Nanobody Recognition of Elongation Factor P

A phenylalanine on a loop of elongation factor P offers an aromatic ring to a binder, amid small nonpolar residues and several charged side chains. The target is this translation factor from Acidobacteriota, possibly a single domain of it, and the binder is a nanobody. All structures and outcomes here are computational predictions, untested by experiment.

The target sequence is: MSCRPASFLYNDAHGFHFMDEKSYDQATFSEDAVDADRGYLKEGGSLQVLKYNGNPVSLQLPQYVELAVVSADLGLRGDTAAGVATKQATLETGLSVRVPLFIKEGELVRVNTQTGEVAGRA

The starting nanobody is: EVQLVESGGGTVQPGGSLRLSCEVSGTISGIDNMGWDRQAPGKQRELVATISTDGTTNYADSVKGRFAISRDKDKNTVYLEMNNLKPEDTAVYYCDVIQFSEDYERWVHSWGQGTQVTVSS

Co-folded model of the target and the binder:
Amino acid sequence: MSCRPASFLYNDAHGFHFMDEKSYDQATFSEDAVDADRGYLKEGGSLQVLKYNGNPVSLQLPQYVELAVVSADLGLRGDTAAGVATKQATLETGLSVRVPLFIKEGELVRVNTQTGEVAGRA
Amino acid sequence: EVQLVESGGGTVQPGGSLRLSCEVSGTISGIDNMGWDRQAPGKQRELVATISTDGTTNYADSVKGRFAISRDKDKNTVYLEMNNLKPEDTAVYYCDVIQFSEDYERWVHSWGQGTQVTVSS
């Protein structure tokens, strides 16, 4: 098995398309093959494609990805001594996350791809 | 670890003014939000004012028009100008910052020890 650095290009009716960063060979994955990972796939984003006998078999996401906030709930001011208040936000890939109230639309956040949680500003 | 040192508290008469300062030092990974909370005797700590990194301010309804928060971006210092003070403003005022903890992968509050503001005739 080998891991190849690749970039996500786009998705269409034929699937999700990736390009090897060295060879420029393209690989296509079905929607089912990327279902759990789709919220982390930003156009041009880097990741690894795992190959078996030269055939692409799976994706390997980086630990963190940077995604922009495209919408956020209105947050009421109500911080408590117990912790930082959060609100729901939607990222550019459609991923739904919780962010502190001070995070605004258009801001870039770092997301942990293993937990699905925001891990700071980018 | 961060250290927050409040100053500027004291005793004033109703209608008076005070200016609170808070200097933030120590291991600073990037302050995302700064603000002031207060706690009156026998009451829960409440938010007074916040200022974000882009300068956006927010105030509790009870202090709007009377209090003004500002920051010195170069010194990691936040100020609270309190005008037209009322006995209801009597409380310990705490400086508050929010920054991201890489170790815990979450935003966390840090508070100072507080400075007493007393408004009495």
């Amino acid at each position: 098995m080998s891991c190849r650095p690749a970039s996500f290009l786009y998705n269409d009716a034929h699937g999700f398309h990736f390009m090897d960063e060295k060879s420029y060979d393209q690989a296509t994955f079905s929607e089912d093959a990327v279902d759990a990972d789709r919220g982390y796939l930003k156009e041009g984003g880097s990741l690894q494609v795992l190959k078996y006998n030269g055939n692409p078999v799976s994706l390997q996401l980086p630990q963190y990805v940077e995604l922009a906030v495209v919408s956020a709930d209105l947050g009421l001011r109500g911080d408590t001594a117990a912790g930082v208040a959060t609100k729901q936000a939607t990222l550019e890939t459609g991923l739904s996350v919780r962010v502190p109230l001070f995070i605004k639309e258009g801001e870039l956040v770092r997301v942990n791809t293993q937990t699905g949680e925001v891990a700071g500003r980018a | 670890e961060v250290q927050l040192v409040e100053s500027g508290g004291g005793t004033v008469q109703p209608g008076g003014s005070l200016r609170l300062s808070c200097e933030v030092s120590g291991t600073i990974s990037g302050i995302d939000n700064m603000g002031w909370d207060r706690q009156a005797p026998g009451k829960q700590r409440e938010l007074v004012a916040t200022i974000s990194t882009d300068g956006t301010t927010n105030y509790a309804d009870s202090v709007k028009g009377r209090f003004a928060i500002s920051r010195d971006k170069d010194k990691n210092t936040v100020y609270l100008e309190m005008n037209n003070l009322k006995p209801e403003d009597t409380a310990v005022y705490y400086c508050d910052v929010i920054q991201f903890s890489e170790d815990y992968e979450r935003w966390v509050h840090s508070w100072g020890q507080g400075t007493q503001v007393t408004v009495s005739s």

Numbering runs sequentially along each chain and follows no antibody scheme. At the outset, the binder's Asp32, Asn33, Ile98 and Trp107 surround the target's Phe102, while CDR2 meets the target's Lys104. Every edit is in the binder, and each variant is built on the running best and compared with it.

The first variant combines D54V and V108S. Asp54 in CDR2 forms a salt bridge with the target's Lys104, and Val108 in CDR3 grazes its Val84. The predicted hold on the target is neither firmer nor looser. Val54 finds no lasting partner, Ser108 still grazes Val84, and the binder's Thr56 loses its hydrogen bond to Lys104, while its Glu105 gains contact with the target's Ala119. The salt bridge appears dispensable here.

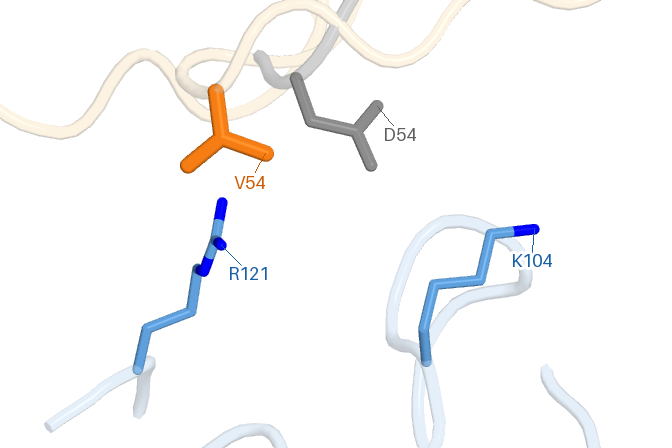
D54V near the target's Lys104 and Arg121, with the old side chain gray, the new one orange and target residues blue. In every panel, a dashed line is a polar contact in that particular model; the text goes by what most predictions agree on, which may be fewer bonds.

S52L and F100Y alter Ser52 in CDR2, which has no steady contact, and Phe100 in CDR3, which rests on the target's Ala119 and Gly120. The pair is expected to lower affinity. Leu52 reaches the target's Phe102 and Tyr100 keeps the old contacts, but the binder's Glu105 loses the target's Tyr64 and Asn112. Added bulk at either position may displace that polar edge.

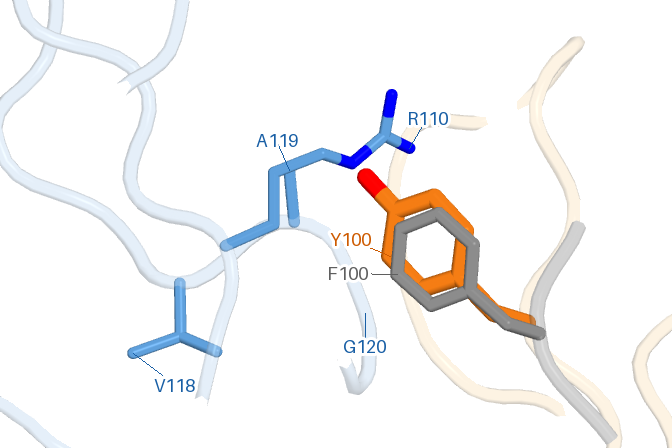
F100Y beside the target's Arg110, Val118, Ala119 and Gly120.

D54E and H109S change the partner of the target's Lys104 and a CDR3 histidine lying against its Asp79 and Val84. On this prediction, binding would be no different. Glu54 pairs with the target's Arg121 instead, and Ser109 hydrogen-bonds to the backbone of its Ala82. Both positions seem able to exchange partners.

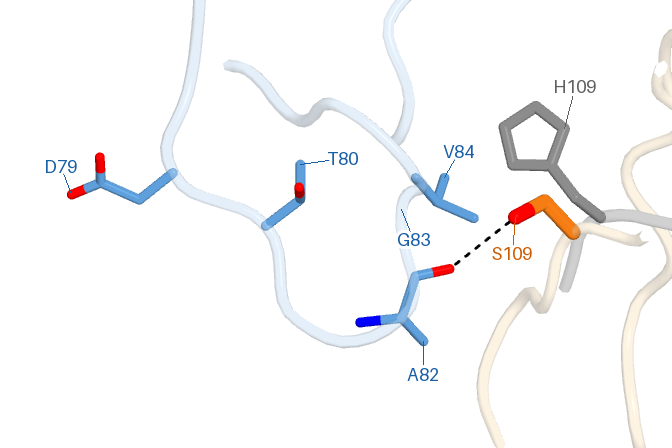
H109S near the target's Asp79, Ala82, Gly83 and Val84.

T50I and T56I replace CDR2 threonines: Thr50 has no steady contact, whereas Thr56 touches and hydrogen-bonds to the target's Lys104. The computed binding call is a loss. Neither isoleucine engages the target, and the binder's Asp32 stops nestling against the target's Arg121. Losing a hydroxyl beside a charged surface is a plausible cost, though either edit could be responsible.

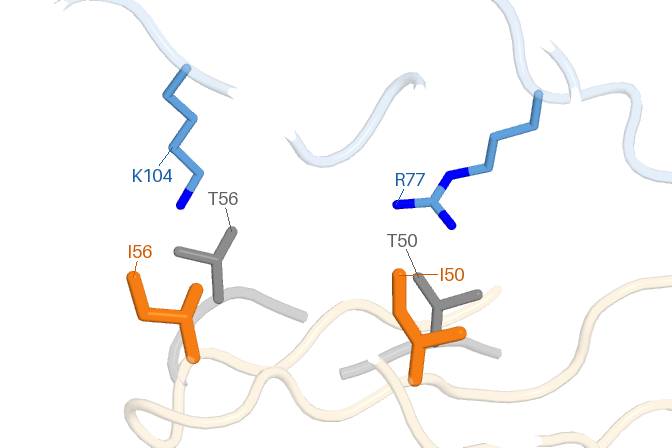
T56I and T50I with the target's Arg77 and Lys104.

M34L and T56R change Met34 in CDR1, which has no steady contact, and the same threonine beside the target's Lys104. In the model, this variant looks like an improvement, and it becomes the running best. Leu34 stays off the target. Arg56 lies along Lys104, hydrogen-bonds to the backbone of the target's Phe102 and forms a salt bridge with its Glu107. These bonds may outweigh repulsion from the target's nearby Lys104 and Arg121, although Leu34 could also contribute from within the fold.

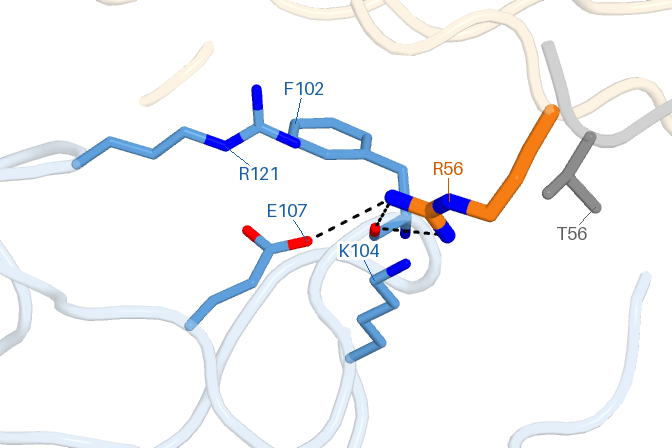
T56R among the target's Phe102, Lys104, Glu107 and Arg121.

E102K and E105W replace CDR3 glutamates. Glu102 pairs with the target's Arg110, and Glu105 hydrogen-bonds to its Tyr64 and Asn112. Interaction is predicted to be strongly disfavoured. No reliable binding arrangement emerges, so new contacts cannot be read. A lysine facing Arg110 would probably be repelled, and tryptophan cannot accept hydrogen bonds as a carboxylate does.

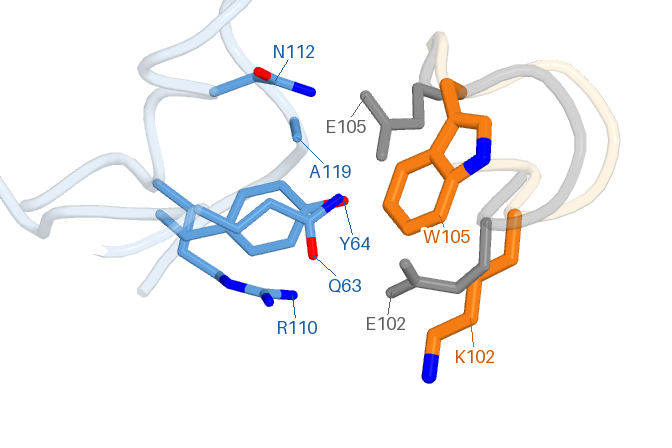
E105W and E102K with the target's Tyr64, Arg110 and Asn112.

F100L and V108I alter the ring over the target's Ala119 and Gly120 and the valine at the fringe of its Val84. The modelled hold is far looser, and the nanobody cannot be placed with confidence. Leucine may cover that strand less well than a flat ring does, but an effect of Ile108 on the loop cannot be excluded.

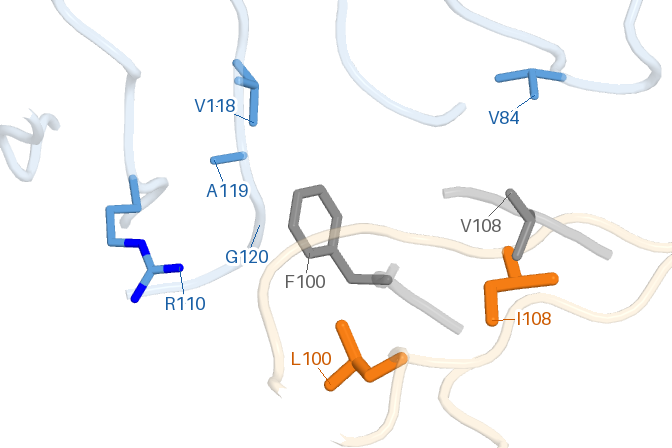
F100L and V108I with the target's Val84, Val118, Ala119 and Gly120.

D32E and R56Y come next. Asp32 in CDR1 touches the target's Phe102 and pairs with its Arg121, while Arg56 links its Phe102 backbone and Glu107. The edits are expected to lower affinity sharply. Glu32 keeps its partners, but Tyr56 only leans on the target's Lys104. The nanobody shifts, breaking the bonds from its Thr53 to Arg121 and from its Glu102 to the target's Arg110. Either the longer acid or the ring could be pushing it aside.

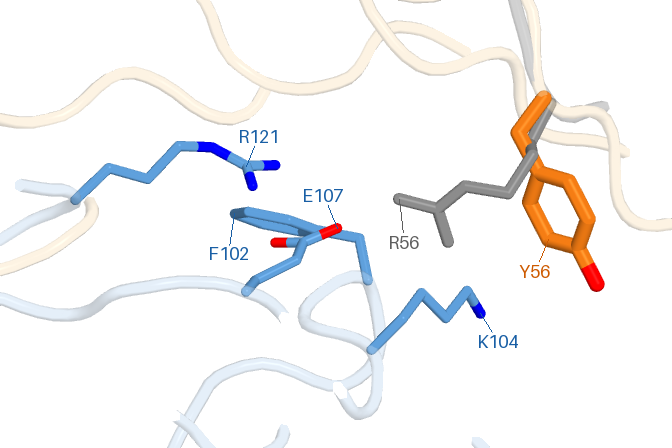
R56Y among the target's Phe102, Lys104, Glu107 and Arg121.

R56K and N58V replace that bridging arginine and a CDR2 asparagine that brushes the target's Arg77. Predicted binding is weaker. Lys56 retains only contact with the target's Lys104, Val58 has no steady partner, and the binder's Asp54 loses its salt bridge to Lys104. Lysine may keep the repulsion without reproducing arginine's bonds, though the valine's share is unknown.

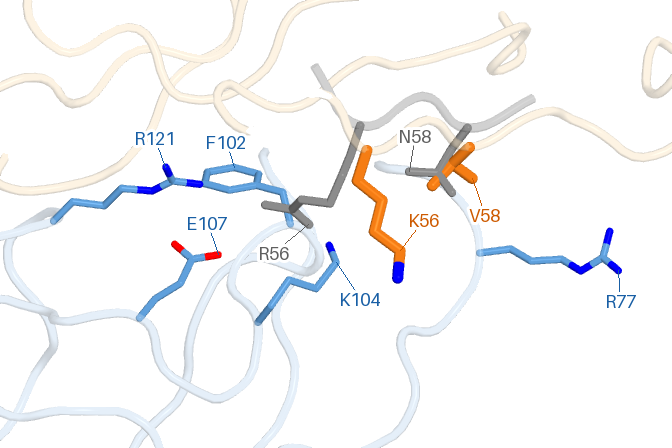
R56K and N58V with the target's Arg77, Phe102, Lys104 and Glu107.

R56W and W107Y remove the arginine's bonds to the target's Phe102 and Glu107 and shrink the CDR3 tryptophan, which spans the target's Val84, Pro100, Phe102, Val118 and Gly120. The computed call is a large loss, with no dependable placement. Tyrosine may underfill this broad nonpolar patch, but Trp56 could be just as costly.

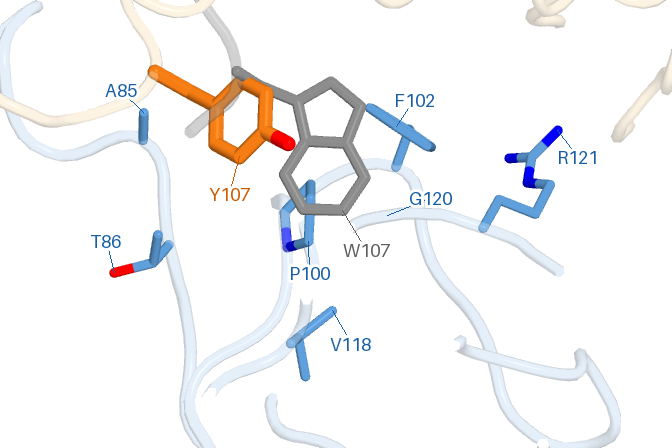
W107Y near the target's Pro100, Phe102, Val118 and Gly120.

R56W is then paired with F100V, changing the same arginine and the ring over the target's Ala119 and Gly120. As modelled, this looks like a long step backward, and the binding geometry is unresolved. Valine would cover less of the strand, yet R56W is shared with the previous variant and might explain both results.

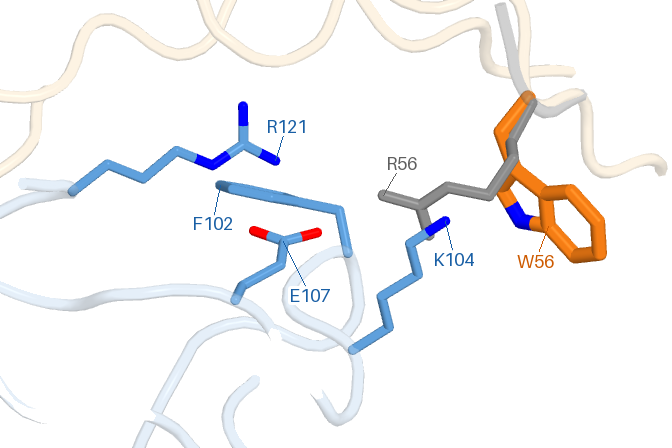
R56W, overlaid on the running best's pose, with the target's Phe102, Lys104, Glu107 and Arg121.

D32S and R56L remove the charges that pair with the target's Arg121 and Glu107, respectively. Interaction is expected to be heavily disfavoured. The model again settles on no trustworthy complex. Giving up both salt bridges is a likely cause, though their contributions cannot be separated.

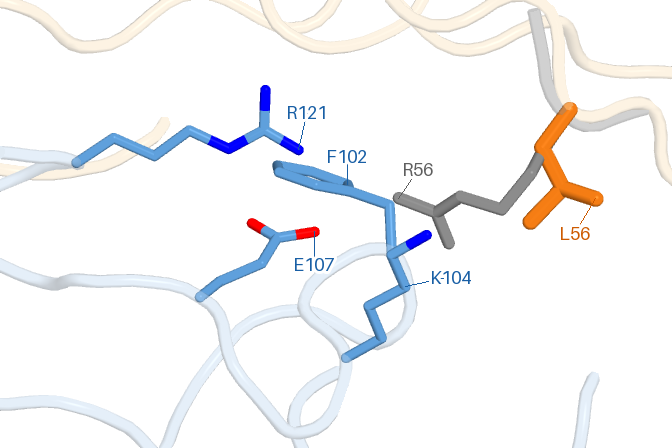
R56L, overlaid on the running best's pose, with the target's Phe102, Lys104, Glu107 and Arg121.

R56S and H109P alter the partner of the target's Glu107 and the histidine against its Asp79 and Val84. The predicted hold is about as firm as before, and the running best stands. Ser56 hydrogen-bonds to the target's Lys104, and Pro109 sits against its Gly83 and Val84. Elsewhere, the binder's Glu105 gains the target's Ala119, while its Thr53 loses Arg121 and its Trp107 loses Val84. Arginine is thus replaceable in this setting, perhaps because serine still bonds, or because proline compensates.

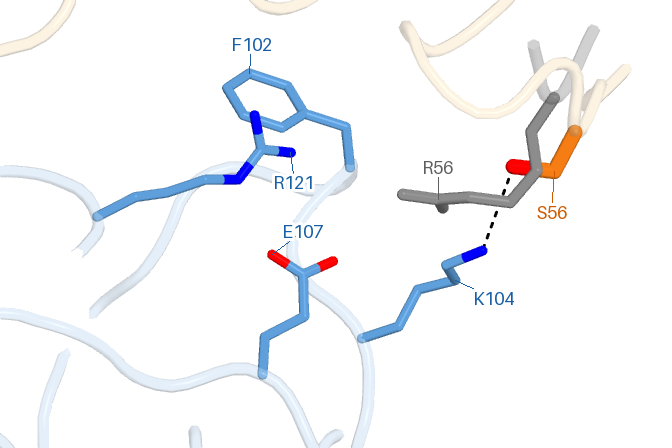
R56S among the target's Phe102, Lys104, Glu107 and Arg121.

S52T and N58D change the CDR2 serine that lacks a steady contact and the asparagine skimming the target's Arg77. They are expected to raise affinity, and both are carried forward. Thr52 touches the target's Phe102, and the binder's Asp54 switches from the target's Lys104 to its Arg121. Threonine may reach the ring without the bulk of leucine. Asp58 makes no steady contact, so any contribution, such as distant attraction to Arg77, is conjectural.

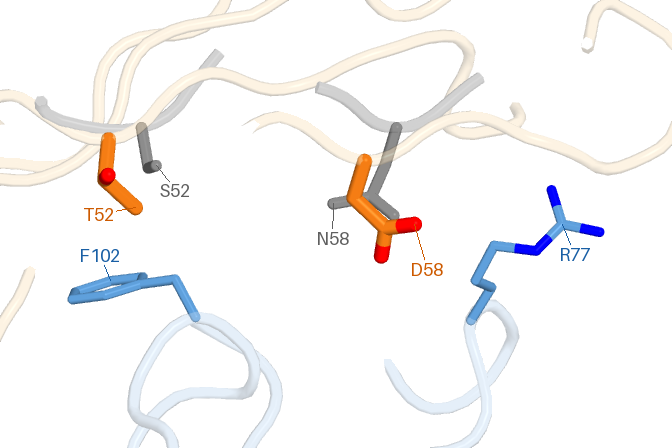
S52T and N58D with the target's Arg77 and Phe102.

D32E and I98V lengthen the acid against the target's Phe102 and Arg121 and shorten a CDR3 isoleucine touching its Val84 and Phe102. On this prediction, binding would be much weaker. Glu32 keeps its contacts, Val98 loses Val84, and the nanobody shifts. Both variants containing D32E move and fare badly, which suggests that length matters here, although neither isolates the edit.

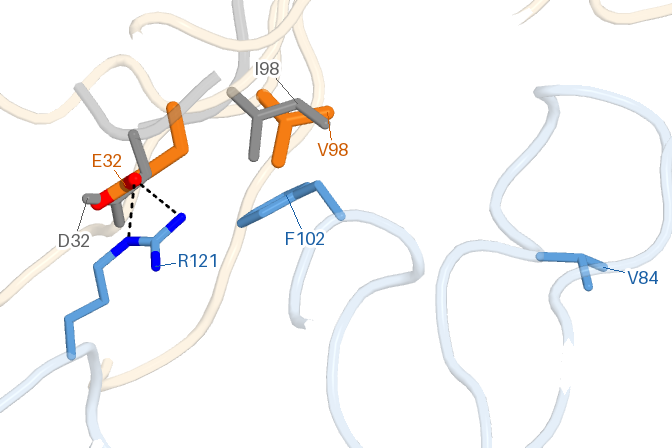
D32E and I98V with the target's Val84, Phe102 and Arg121.

The best design overall carries M34L, S52T, T56R and N58D. It is predicted to bind far better than the starting nanobody, with moderate confidence in the modelled interface.

Its sequence is: EVQLVESGGGTVQPGGSLRLSCEVSGTISGIDNLGWDRQAPGKQRELVATITTDGRTDYADSVKGRFAISRDKDKNTVYLEMNNLKPEDTAVYYCDVIQFSEDYERWVHSWGQGTQVTVSS

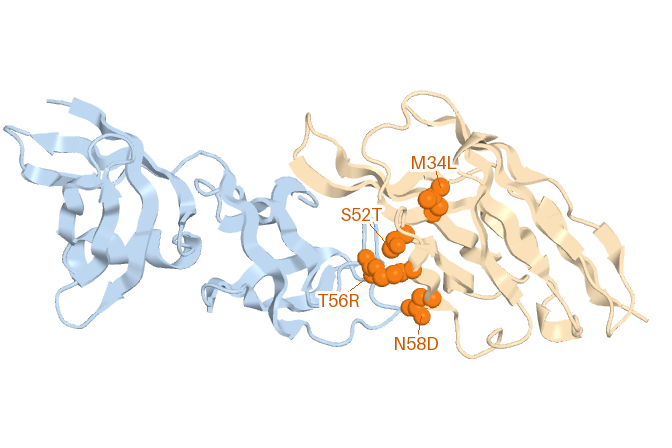
The final complex, with the target pale blue, the binder pale orange and side chains that differ from the start as orange spheres.

The predictions favour a binder that encloses the target's Phe102 and covers the adjoining nonpolar surface, using tryptophan at binder position 107, isoleucine at 98, phenylalanine at 100 and a compact threonine at 52. Around that core they favour a short acid at 32 for the target's Arg121, and glutamates at 102 and 105 for its Arg110, Tyr64 and Asn112. Position 56 does best with a side chain that hydrogen-bonds to the target, preferably arginine reaching its Glu107, while 54 and 109 appear tolerant.

The same predictions argue against shrinking the nonpolar core, lengthening Asp32, replacing the CDR3 acids with basic or bulky residues, and putting hydrophobic or aromatic side chains at 56. Because every variant carries paired edits, these preferences remain inferences about the individual positions.